Shaping a minibinder against a Micromonosporaceae regulatory protein

The surface this binder covers is built mostly from beta strands. It offers an exposed strand edge near the N terminus, a patch of hydrophobic side chains, and a neighbouring loop with acidic residues. It belongs to a regulatory protein from Micromonosporaceae. Every structure and binding outcome here comes from prediction, and none has been measured.

The target sequence: MKIYVDTAGKQLTASKDPEPKNDQHGKQRNEKDTGRPLWSTQVFVMDETGGEVIAVTTAGEKPSVRQGQLVQPVQLEAVPWSMEQNGKARSGVSFRAAEIKAVEVRTAK

The starting binder, 72 residues long: GLSPAQRRRILRDARAGKDAVARYLLGEERVRRIRSVRLRLREVDGYAHVDKVVTPPNSVLRLRAVTPIADQ

Backbone model:
């Protein structure tokens, strides 16, 4: 089962340039099944009610987006995870997409 | 289509996944304030889509759970 995030009606902006998604030792992680390198792009998601910052993981080429650009993740997925460390439960959510595209700015007029 | 047992499993798993995401994004206190959550299952092109029917919307991020019917 996959959980997709619906971004319709929201403005998404790259908060930082894309960065390699590294392990604890500073080595870039690879996608398990393909060996493709992982990238992390911090994205600010906003609408009239507020905003949230999420880190979106992609695999393959470095996303062709830059800090401050409007962006659109393709097939944005929320992946819940959980682990136990020293008898203490930890949980969170990772975000991943097939790719992240820059949104072309157009004059509506 | 889906049997009643298959529908119950899909809805249960979708609720669990969405609840995990909601707790992460909103925190336990905001999630506890959600009084009524109705899940809607739709069958589209061999996939089961489970949408959250909530009025009014409470999050910047809206969630859809999707699973292949063939895997059920």
């Amino acid at each position: 089962m996959k959980i997709y995030v619906d971004t319709a009606g929201k403005q998404l902006t790259a908060s930082k340039d894309p960065e390699p998604k590294n392990d604890q030792h500073g080595k870039q992680r690879n996608e398990k099944d393909t060996g493709r390198p992982l990238w992390s792009t911090q994205v600010f998601v906003m609408d009239e009610t507020g905003g949230e910052v999420i880190a979106v993981t992609t695999a393959g080429e470095k996303p062709s987006v830059r800090q401050g650009q409007l962006v659109q993740p393709v097939q944005l997925e929320a992946v819940p995870w959980s682990m136990e460390q020293n008898g203490k439960a930890r949980s969170g959510v990772s975000f991943r997409a097939a790719e992240i595209k820059a949104v072309e700015v157009r004059t509506a007029k | 289509g889906l049997s009643p047992a298959q529908r119950r499993r899909i809805l249960r798993d979708a609720r669990a996944g969405k609840d995990a995401v909601a707790r992460y994004l909103l925190g336990e206190e905001r999630v506890r304030r959600i009084r009524s959550v109705r899940l809607r299952l739709r069958e589209v092109d061999g996939y089961a889509h489970v949408d959250k029917v909530v009025t009014p919307p409470n999050s910047v991020l809206r969630l859809r759970a999707v699973t292949p019917i063939a895997d059920q």

The binder's third strand pairs with the target's edge, its R62, R64 and V66 forming backbone hydrogen bonds with target D6, Y4 and K2. Its first helix lays A20, V21, Y24 and L25 over target A78, P80, V93 and F95. Each round makes changes to the parent sequence, meaning the best binder so far.

What happens with A14L+T67N? Predicted affinity is far lower, and the starting sequence stays. In the parent, A14 on the first helix and T67 on the third strand both rest against target M1, whereas the variant cannot be placed reliably on the target. Leucine may crowd that spot, or asparagine may suit the strand less than threonine does, but the effects cannot be separated.

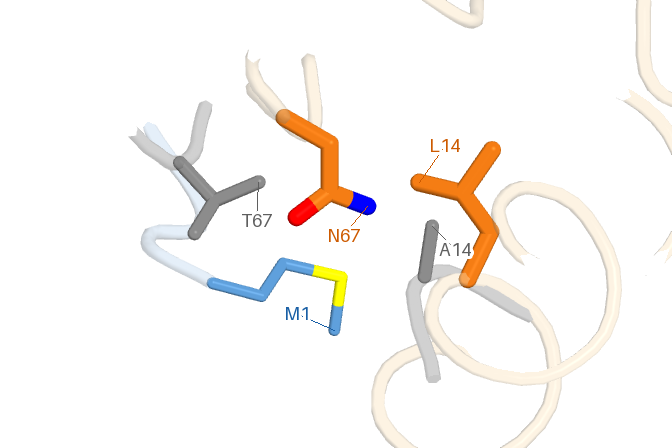
A14L+T67N beside target M1, with old side chains in gray, new ones in orange and the target in blue. The close-ups each come from a single predicted structure, whose polar contacts are dashed; only those that persist from model to model count as bonds in the text.

How does A20Q+L61F fare? It outperforms the parent in silico and takes its place. On the first helix, Q20 keeps alanine's contact with target P80, and its longer, polar side chain adds hydrogen bonds to the backbone of target W81 and G92. On the third strand, F61 retains target V5 and V45 and also reaches T7. Either addition could contribute.

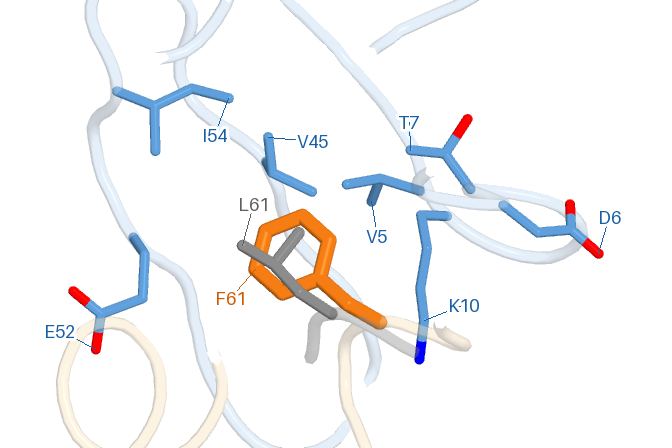
L61F among target V5, D6, T7, K10, V45, E52 and I54.

What follows from K18Q+R62W? Predicted affinity is higher, and both changes carry forward. Helix position 18 only grazes target I3, as lysine or as glutamine. W62 keeps the strand's backbone bond with target D6 and now lies against that residue too. Elsewhere, binder R30 settles against target T49 while binder L63 leaves target I3. The broad tryptophan ring may help, though it is not tested alone.

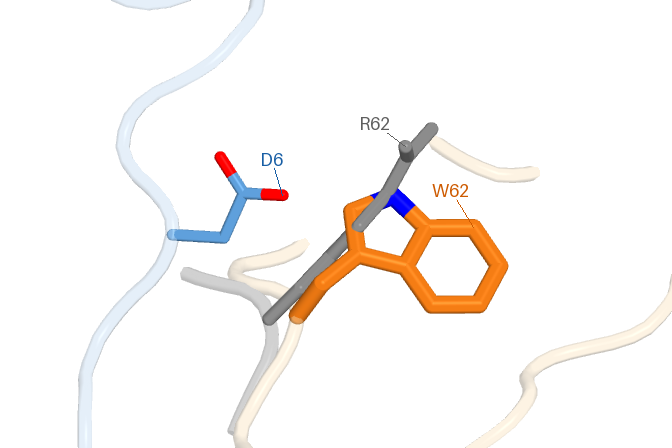
R62W next to target D6.

Where does Q20E+V21E+R64W land? It scores far below the parent and is dropped. No dependable binding arrangement emerges. In the parent, V21 sits among target I3, A78 and V93, where burying a charge would probably be costly. Glutamate at binder position 20 also lacks glutamine's hydrogen bond donor. Binder R64 pairs with target Y4 through its backbone, so the tryptophan's part is unclear.

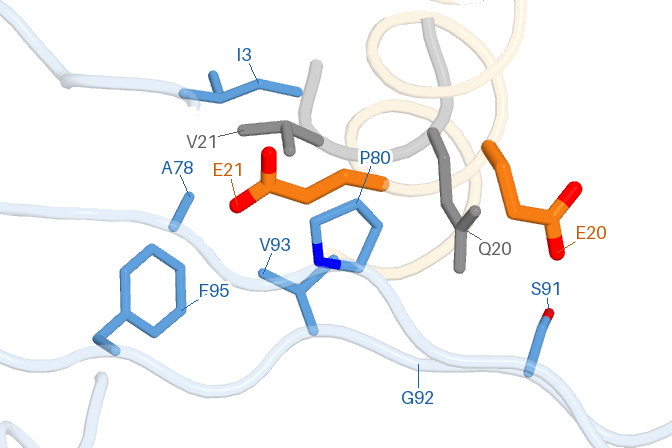
V21E and Q20E laid onto the parent's pose, near target I3, A78, P80, G92 and V93.

What do R30Y+V66E do? They are predicted to destabilize the complex severely, so the parent stands. R30, on the second helix, forms a salt bridge with target D47, hydrogen bonds to T49 and lies along G50; tyrosine keeps no lasting hold on that loop. E66 preserves valine's contacts with target K2 and Y4, yet binder D13, A14 and T67 all lose target M1. Either site could be responsible.

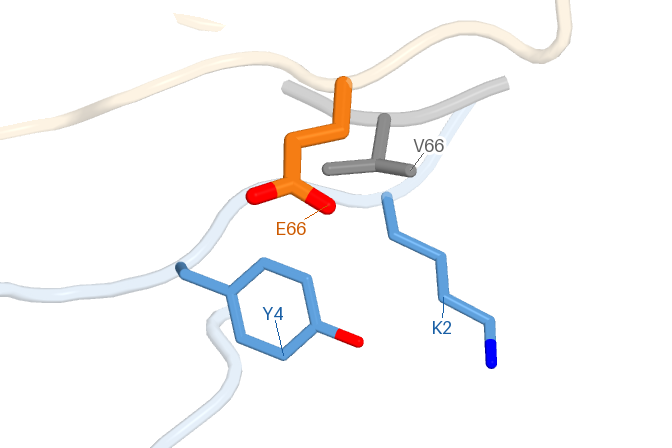
V66E with target K2 and Y4.

And R30K+V66A, at the same positions? This pair underperforms in silico and is set aside. K30 merely brushes target T49, without arginine's salt bridge to D47. A66 still bonds to the backbone of target K2 but appears too short to cover the Y4 ring. A new salt bridge between binder R64 and target D6 evidently does not compensate.

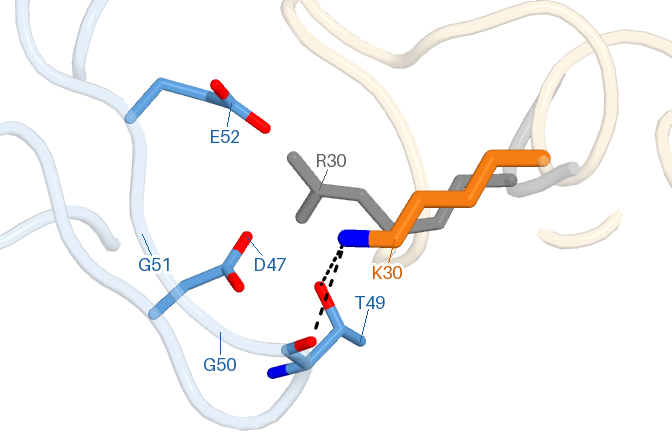
R30K facing target D47, T49, G50, G51 and E52.

How does Q20V+V60F compare? It is inferior by the score, and neither change is kept. V20 still meets target P80 but cannot make glutamine's hydrogen bonds to W81 and G92. On the third strand, F60 spreads across target K10, V45, D47 and their neighbours, where valine only skimmed K10. Meanwhile binder R30 loses its grip on target T49. Extra contact area, it seems, need not repay lost hydrogen bonds.

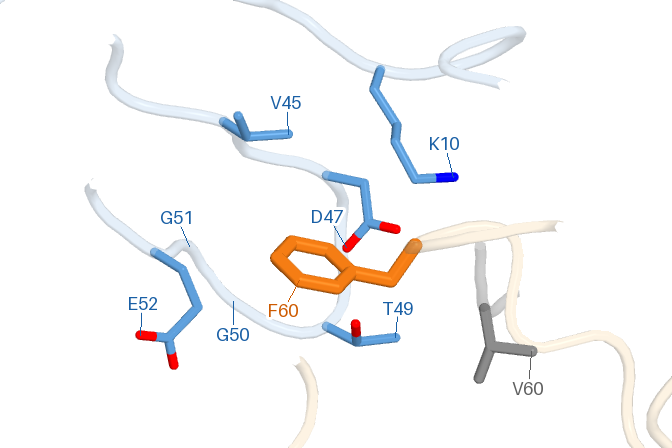
V60F among target K10, V45, D47, T49, G50, G51 and E52.

What does R30K do alone? It scores about level with the parent, which keeps arginine. Lysine gives up the salt bridge with target D47 but hydrogen bonds to T49, including its backbone. A long, positive donor of either kind appears acceptable here, which points to V66A, alone or in combination, as the likelier liability in R30K+V66A.

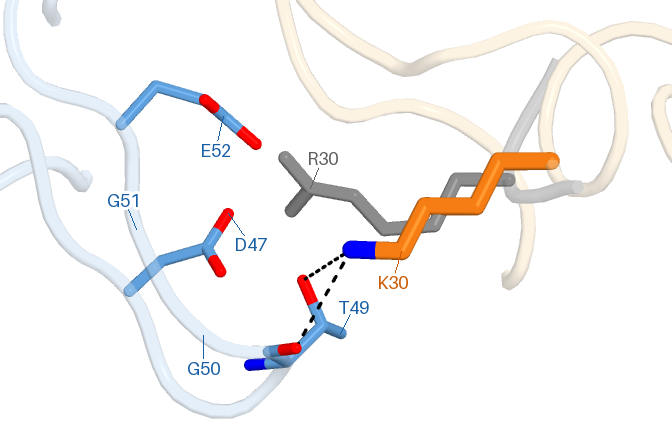
R30K beside target T49, with D47 and G50 through E52.

What comes of F61L, which restores the starting residue? The variant scores above the parent and replaces it. F61 leans on target V5 and K10, whereas leucine makes only light contact with V5. However, binder L25 now reaches target V5, and binder V60 gains a backbone hydrogen bond to target K10. The smaller residue may let its neighbours settle. This also hints that A20Q drove the earlier gain, although the surrounding sequence has since changed.

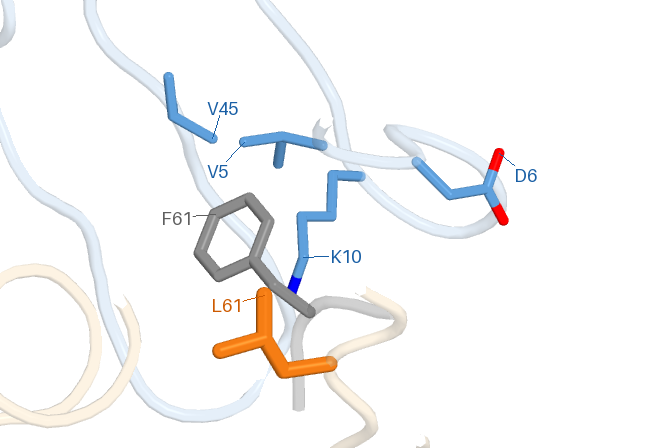
F61L with target V5, D6, K10 and V45.

How does the first helix take G17L? Predicted affinity is lower, so glycine stays. G17 hardly meets target I3 and P80, while leucine presses against both and against M1. At the same time, binder Q18 and V21 lose target I3. The new side chain may be displacing useful packing more than adding to it.

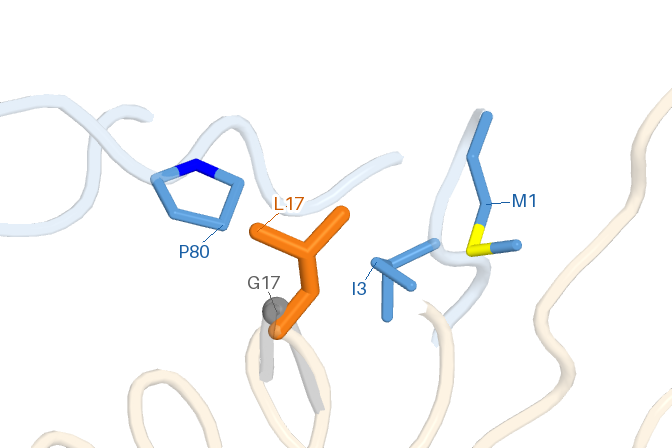
G17L near target M1, I3 and P80.

What about I10T+D13P+A14L, earlier in that helix? It underperforms badly in silico and is discarded. T10 loses isoleucine's faint contact with target M1, and P13 touches M1 less than aspartate did. L14 keeps alanine's contact there, but binder A65 loses its own. Proline lacks the backbone hydrogen that a helix relies on, so distortion is plausible, though no single change is isolated.

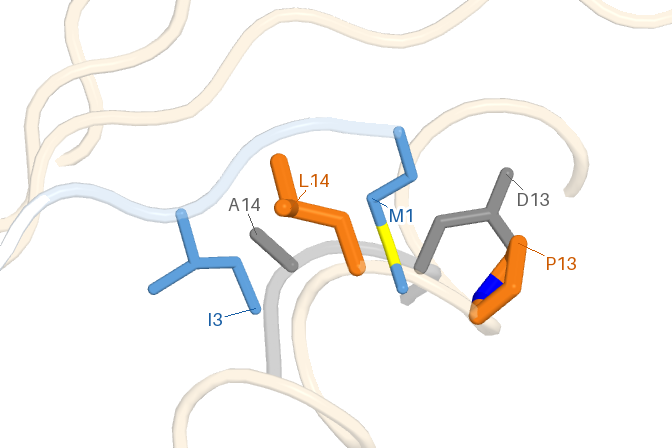
A14L and D13P beside target M1 and I3.

Where does G17L+W62R stand? It scores below the parent and is not retained. R62 keeps tryptophan's contacts with target D6, adding a salt bridge to it and a hydrogen bond to the backbone of target A8. L17 again reaches target M1, I3 and P80, while binder V21 loses target I3 and binder L25 loses target V5. Given its result alone, leucine is the likelier burden.

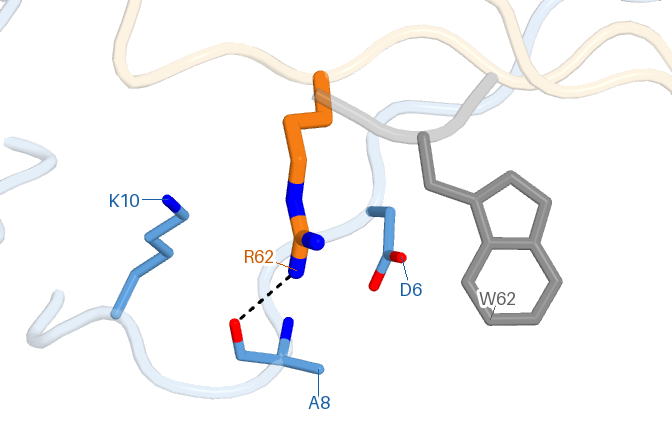
W62R with target D6, A8 and K10.

What is the effect of G17L+K52Y? The pair is predicted to destabilize the complex, leaving the parent in place. Binder position 52, on the second strand, has no persistent contact with the target as either residue. L17 makes the same contacts as before, and binder V21 and L25 again lose target I3 and V5. Binder R30 gains a salt bridge to target D47 as binder S59 loses its hydrogen bond there. The pattern again suggests interference from leucine.

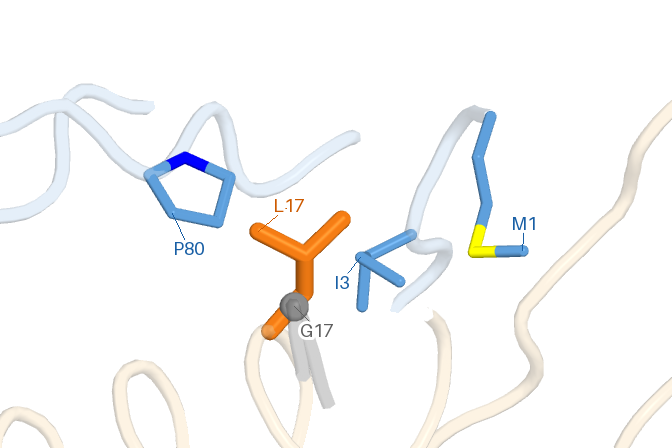
G17L against target M1, I3 and P80.

How do Y24R+A65Q turn out? Predicted affinity is lower, and both are left behind. R24 keeps tyrosine's contacts with target V93 and F95, loses G92, and adds a salt bridge to E52 and a hydrogen bond to the V53 backbone. Q65 extends from target M1 to I3, while binder D13 and A14 lose M1 and binder Q18 loses I3. An aromatic ring may suit the hydrophobic patch better, or glutamine may nudge the helix away.

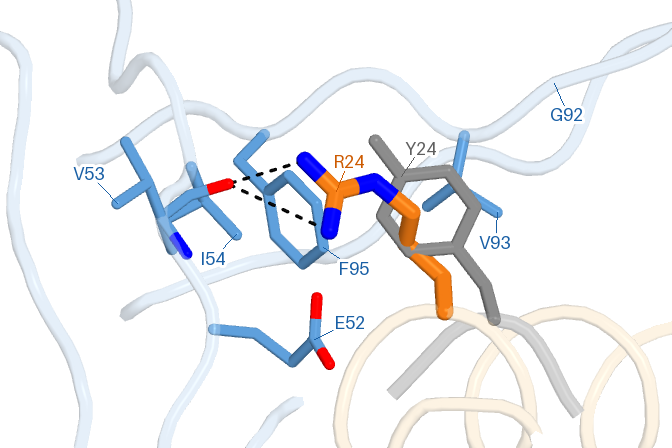
Y24R among target E52, V53, I54, G92, V93 and F95.

What results from V21Y+P57V+V66M? It is far inferior by the score and goes no further. The prediction finds no trustworthy placement for it. In the parent, V21 nestles among target I3, A78, P80 and V93, a space that may be too tight for tyrosine. Loop residue P57 only skims target T49, and V66 covers target Y4, but replacing either could also matter.

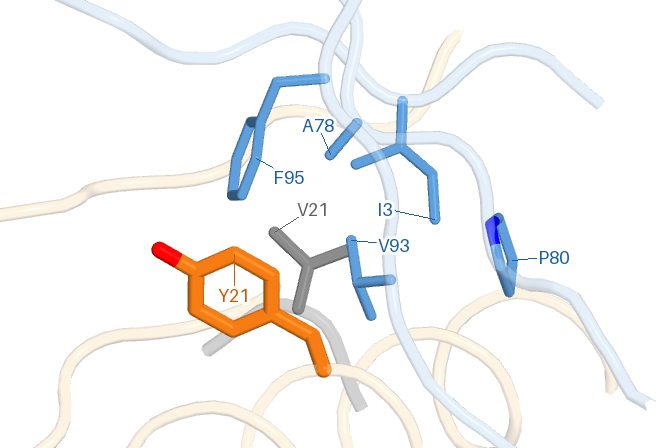
V21Y laid onto the parent's pose, among target I3, A78, P80, V93 and F95.

How does G17R+P56L+W62R perform? It is predicted to stabilize the complex and becomes the parent sequence. R17 makes fuller contact with target P80 than glycine did and, unlike leucine, leaves binder V21 on target I3. L56, on the second strand, just reaches target T49, which proline did not, and R62 preserves the contacts with target D6. Binder R30 gains a salt bridge to target D47, contact with T49 and a hydrogen bond to the G50 backbone, while binder D13 leaves target M1. Closer engagement of the loop may help, but the credit belongs to the combination.

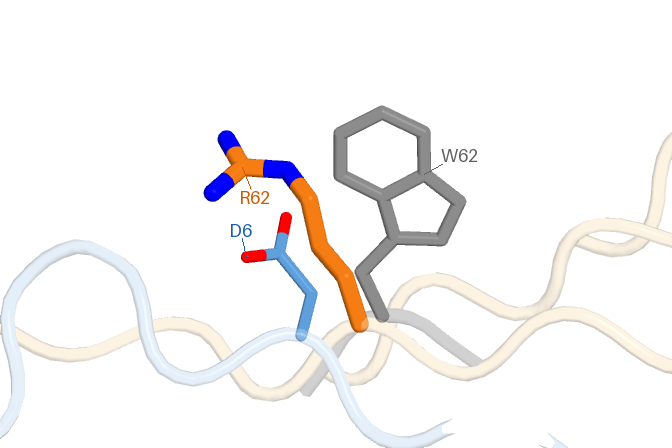
W62R alongside target D6.

What do Q18Y+S59Y bring? Predicted affinity is much lower, so the parent is unchanged. Y18 contacts target I3 as glutamine did. On the third strand, S59 hydrogen bonds to target D47 and touches T49, whereas tyrosine bonds to K10 and lies against K10 and D47. Binder R30 loosens from target T49 and G50, and binder V21 loses target V93. Either bulky ring might be unseating its neighbours.

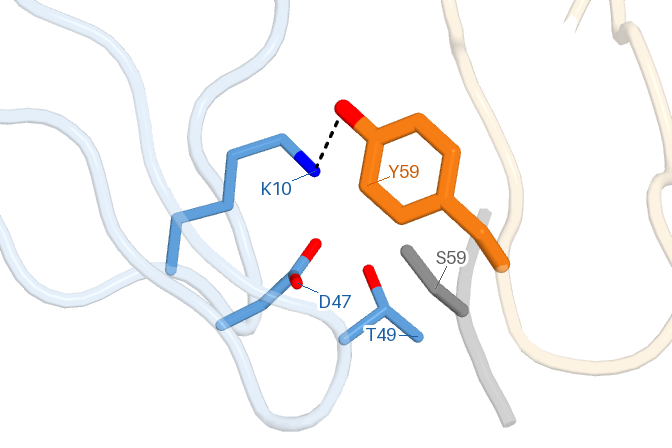
S59Y near target K10, D47 and T49.

What happens with Q20Y+G27Y? It scores far below the parent and is rejected. With no credible bound arrangement, only the parent's contacts offer clues. Tyrosine probably cannot reproduce the hydrogen bonds from Q20 to target W81 and G92. G27, which sits lightly against target E52, lies in a binder loop that may need glycine's flexibility.

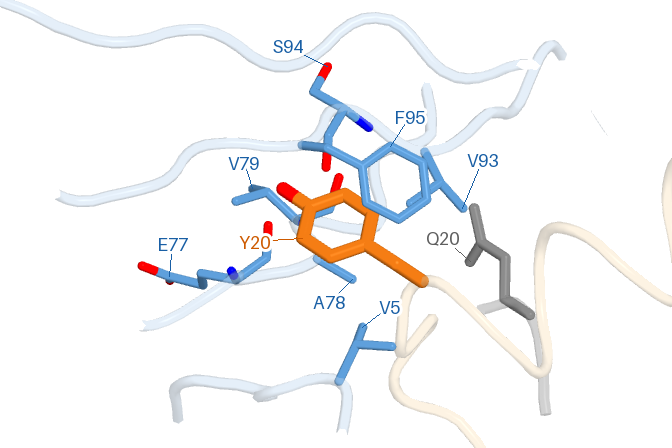
Q20Y laid onto the parent's pose, near target V5, A78, V79, V93 and F95.

The best design overall is the one produced by G17R+P56L+W62R. It differs from the start by G17R+K18Q+A20Q+P56L, since positions 61 and 62 have returned to their original residues. It far outperforms the start in silico, and its interface is predicted with confidence.

Its sequence: GLSPAQRRRILRDARARQDQVARYLLGEERVRRIRSVRLRLREVDGYAHVDKVVTLPNSVLRLRAVTPIADQ

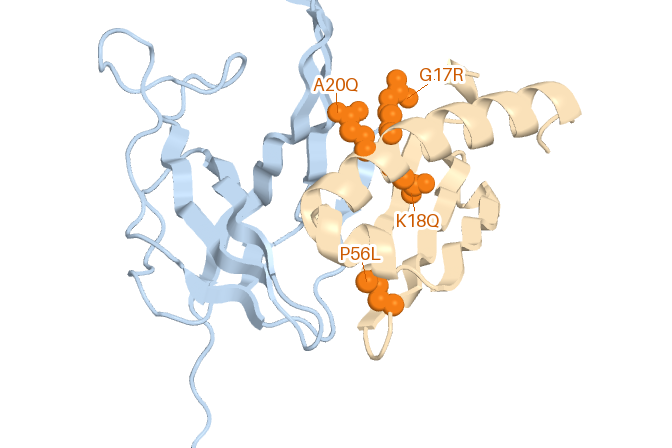
The whole final complex, with the target in pale blue, the binder in pale orange and side chains that differ from the start as orange spheres.

Against this target, the predictions favor a binder strand whose positions 62, 64 and 66 pair with the backbone of target D6, Y4 and K2. Along it they prefer leucine to phenylalanine at 61, and appear to favor valine at 66, covering target Y4. On the binder's first helix, they favor glutamine at 20 to bond with the backbone of target W81 and G92, a compact hydrophobic residue at 21, and tyrosine and leucine at 24 and 25 over target F95. At the target loop around D47 and T49, they accept arginine or lysine at binder position 30, with a small polar serine at 59.

The clearest thing to avoid is leucine at binder position 17, where arginine is accommodated. With less certainty, because these changes come in groups, the predictions also disfavor charge or bulk at 21, replacing glutamine at 20, proline within the first helix, leucine at 14, and tyrosine at 30 or 59. Judge each new contact together with what the neighbouring residues lose.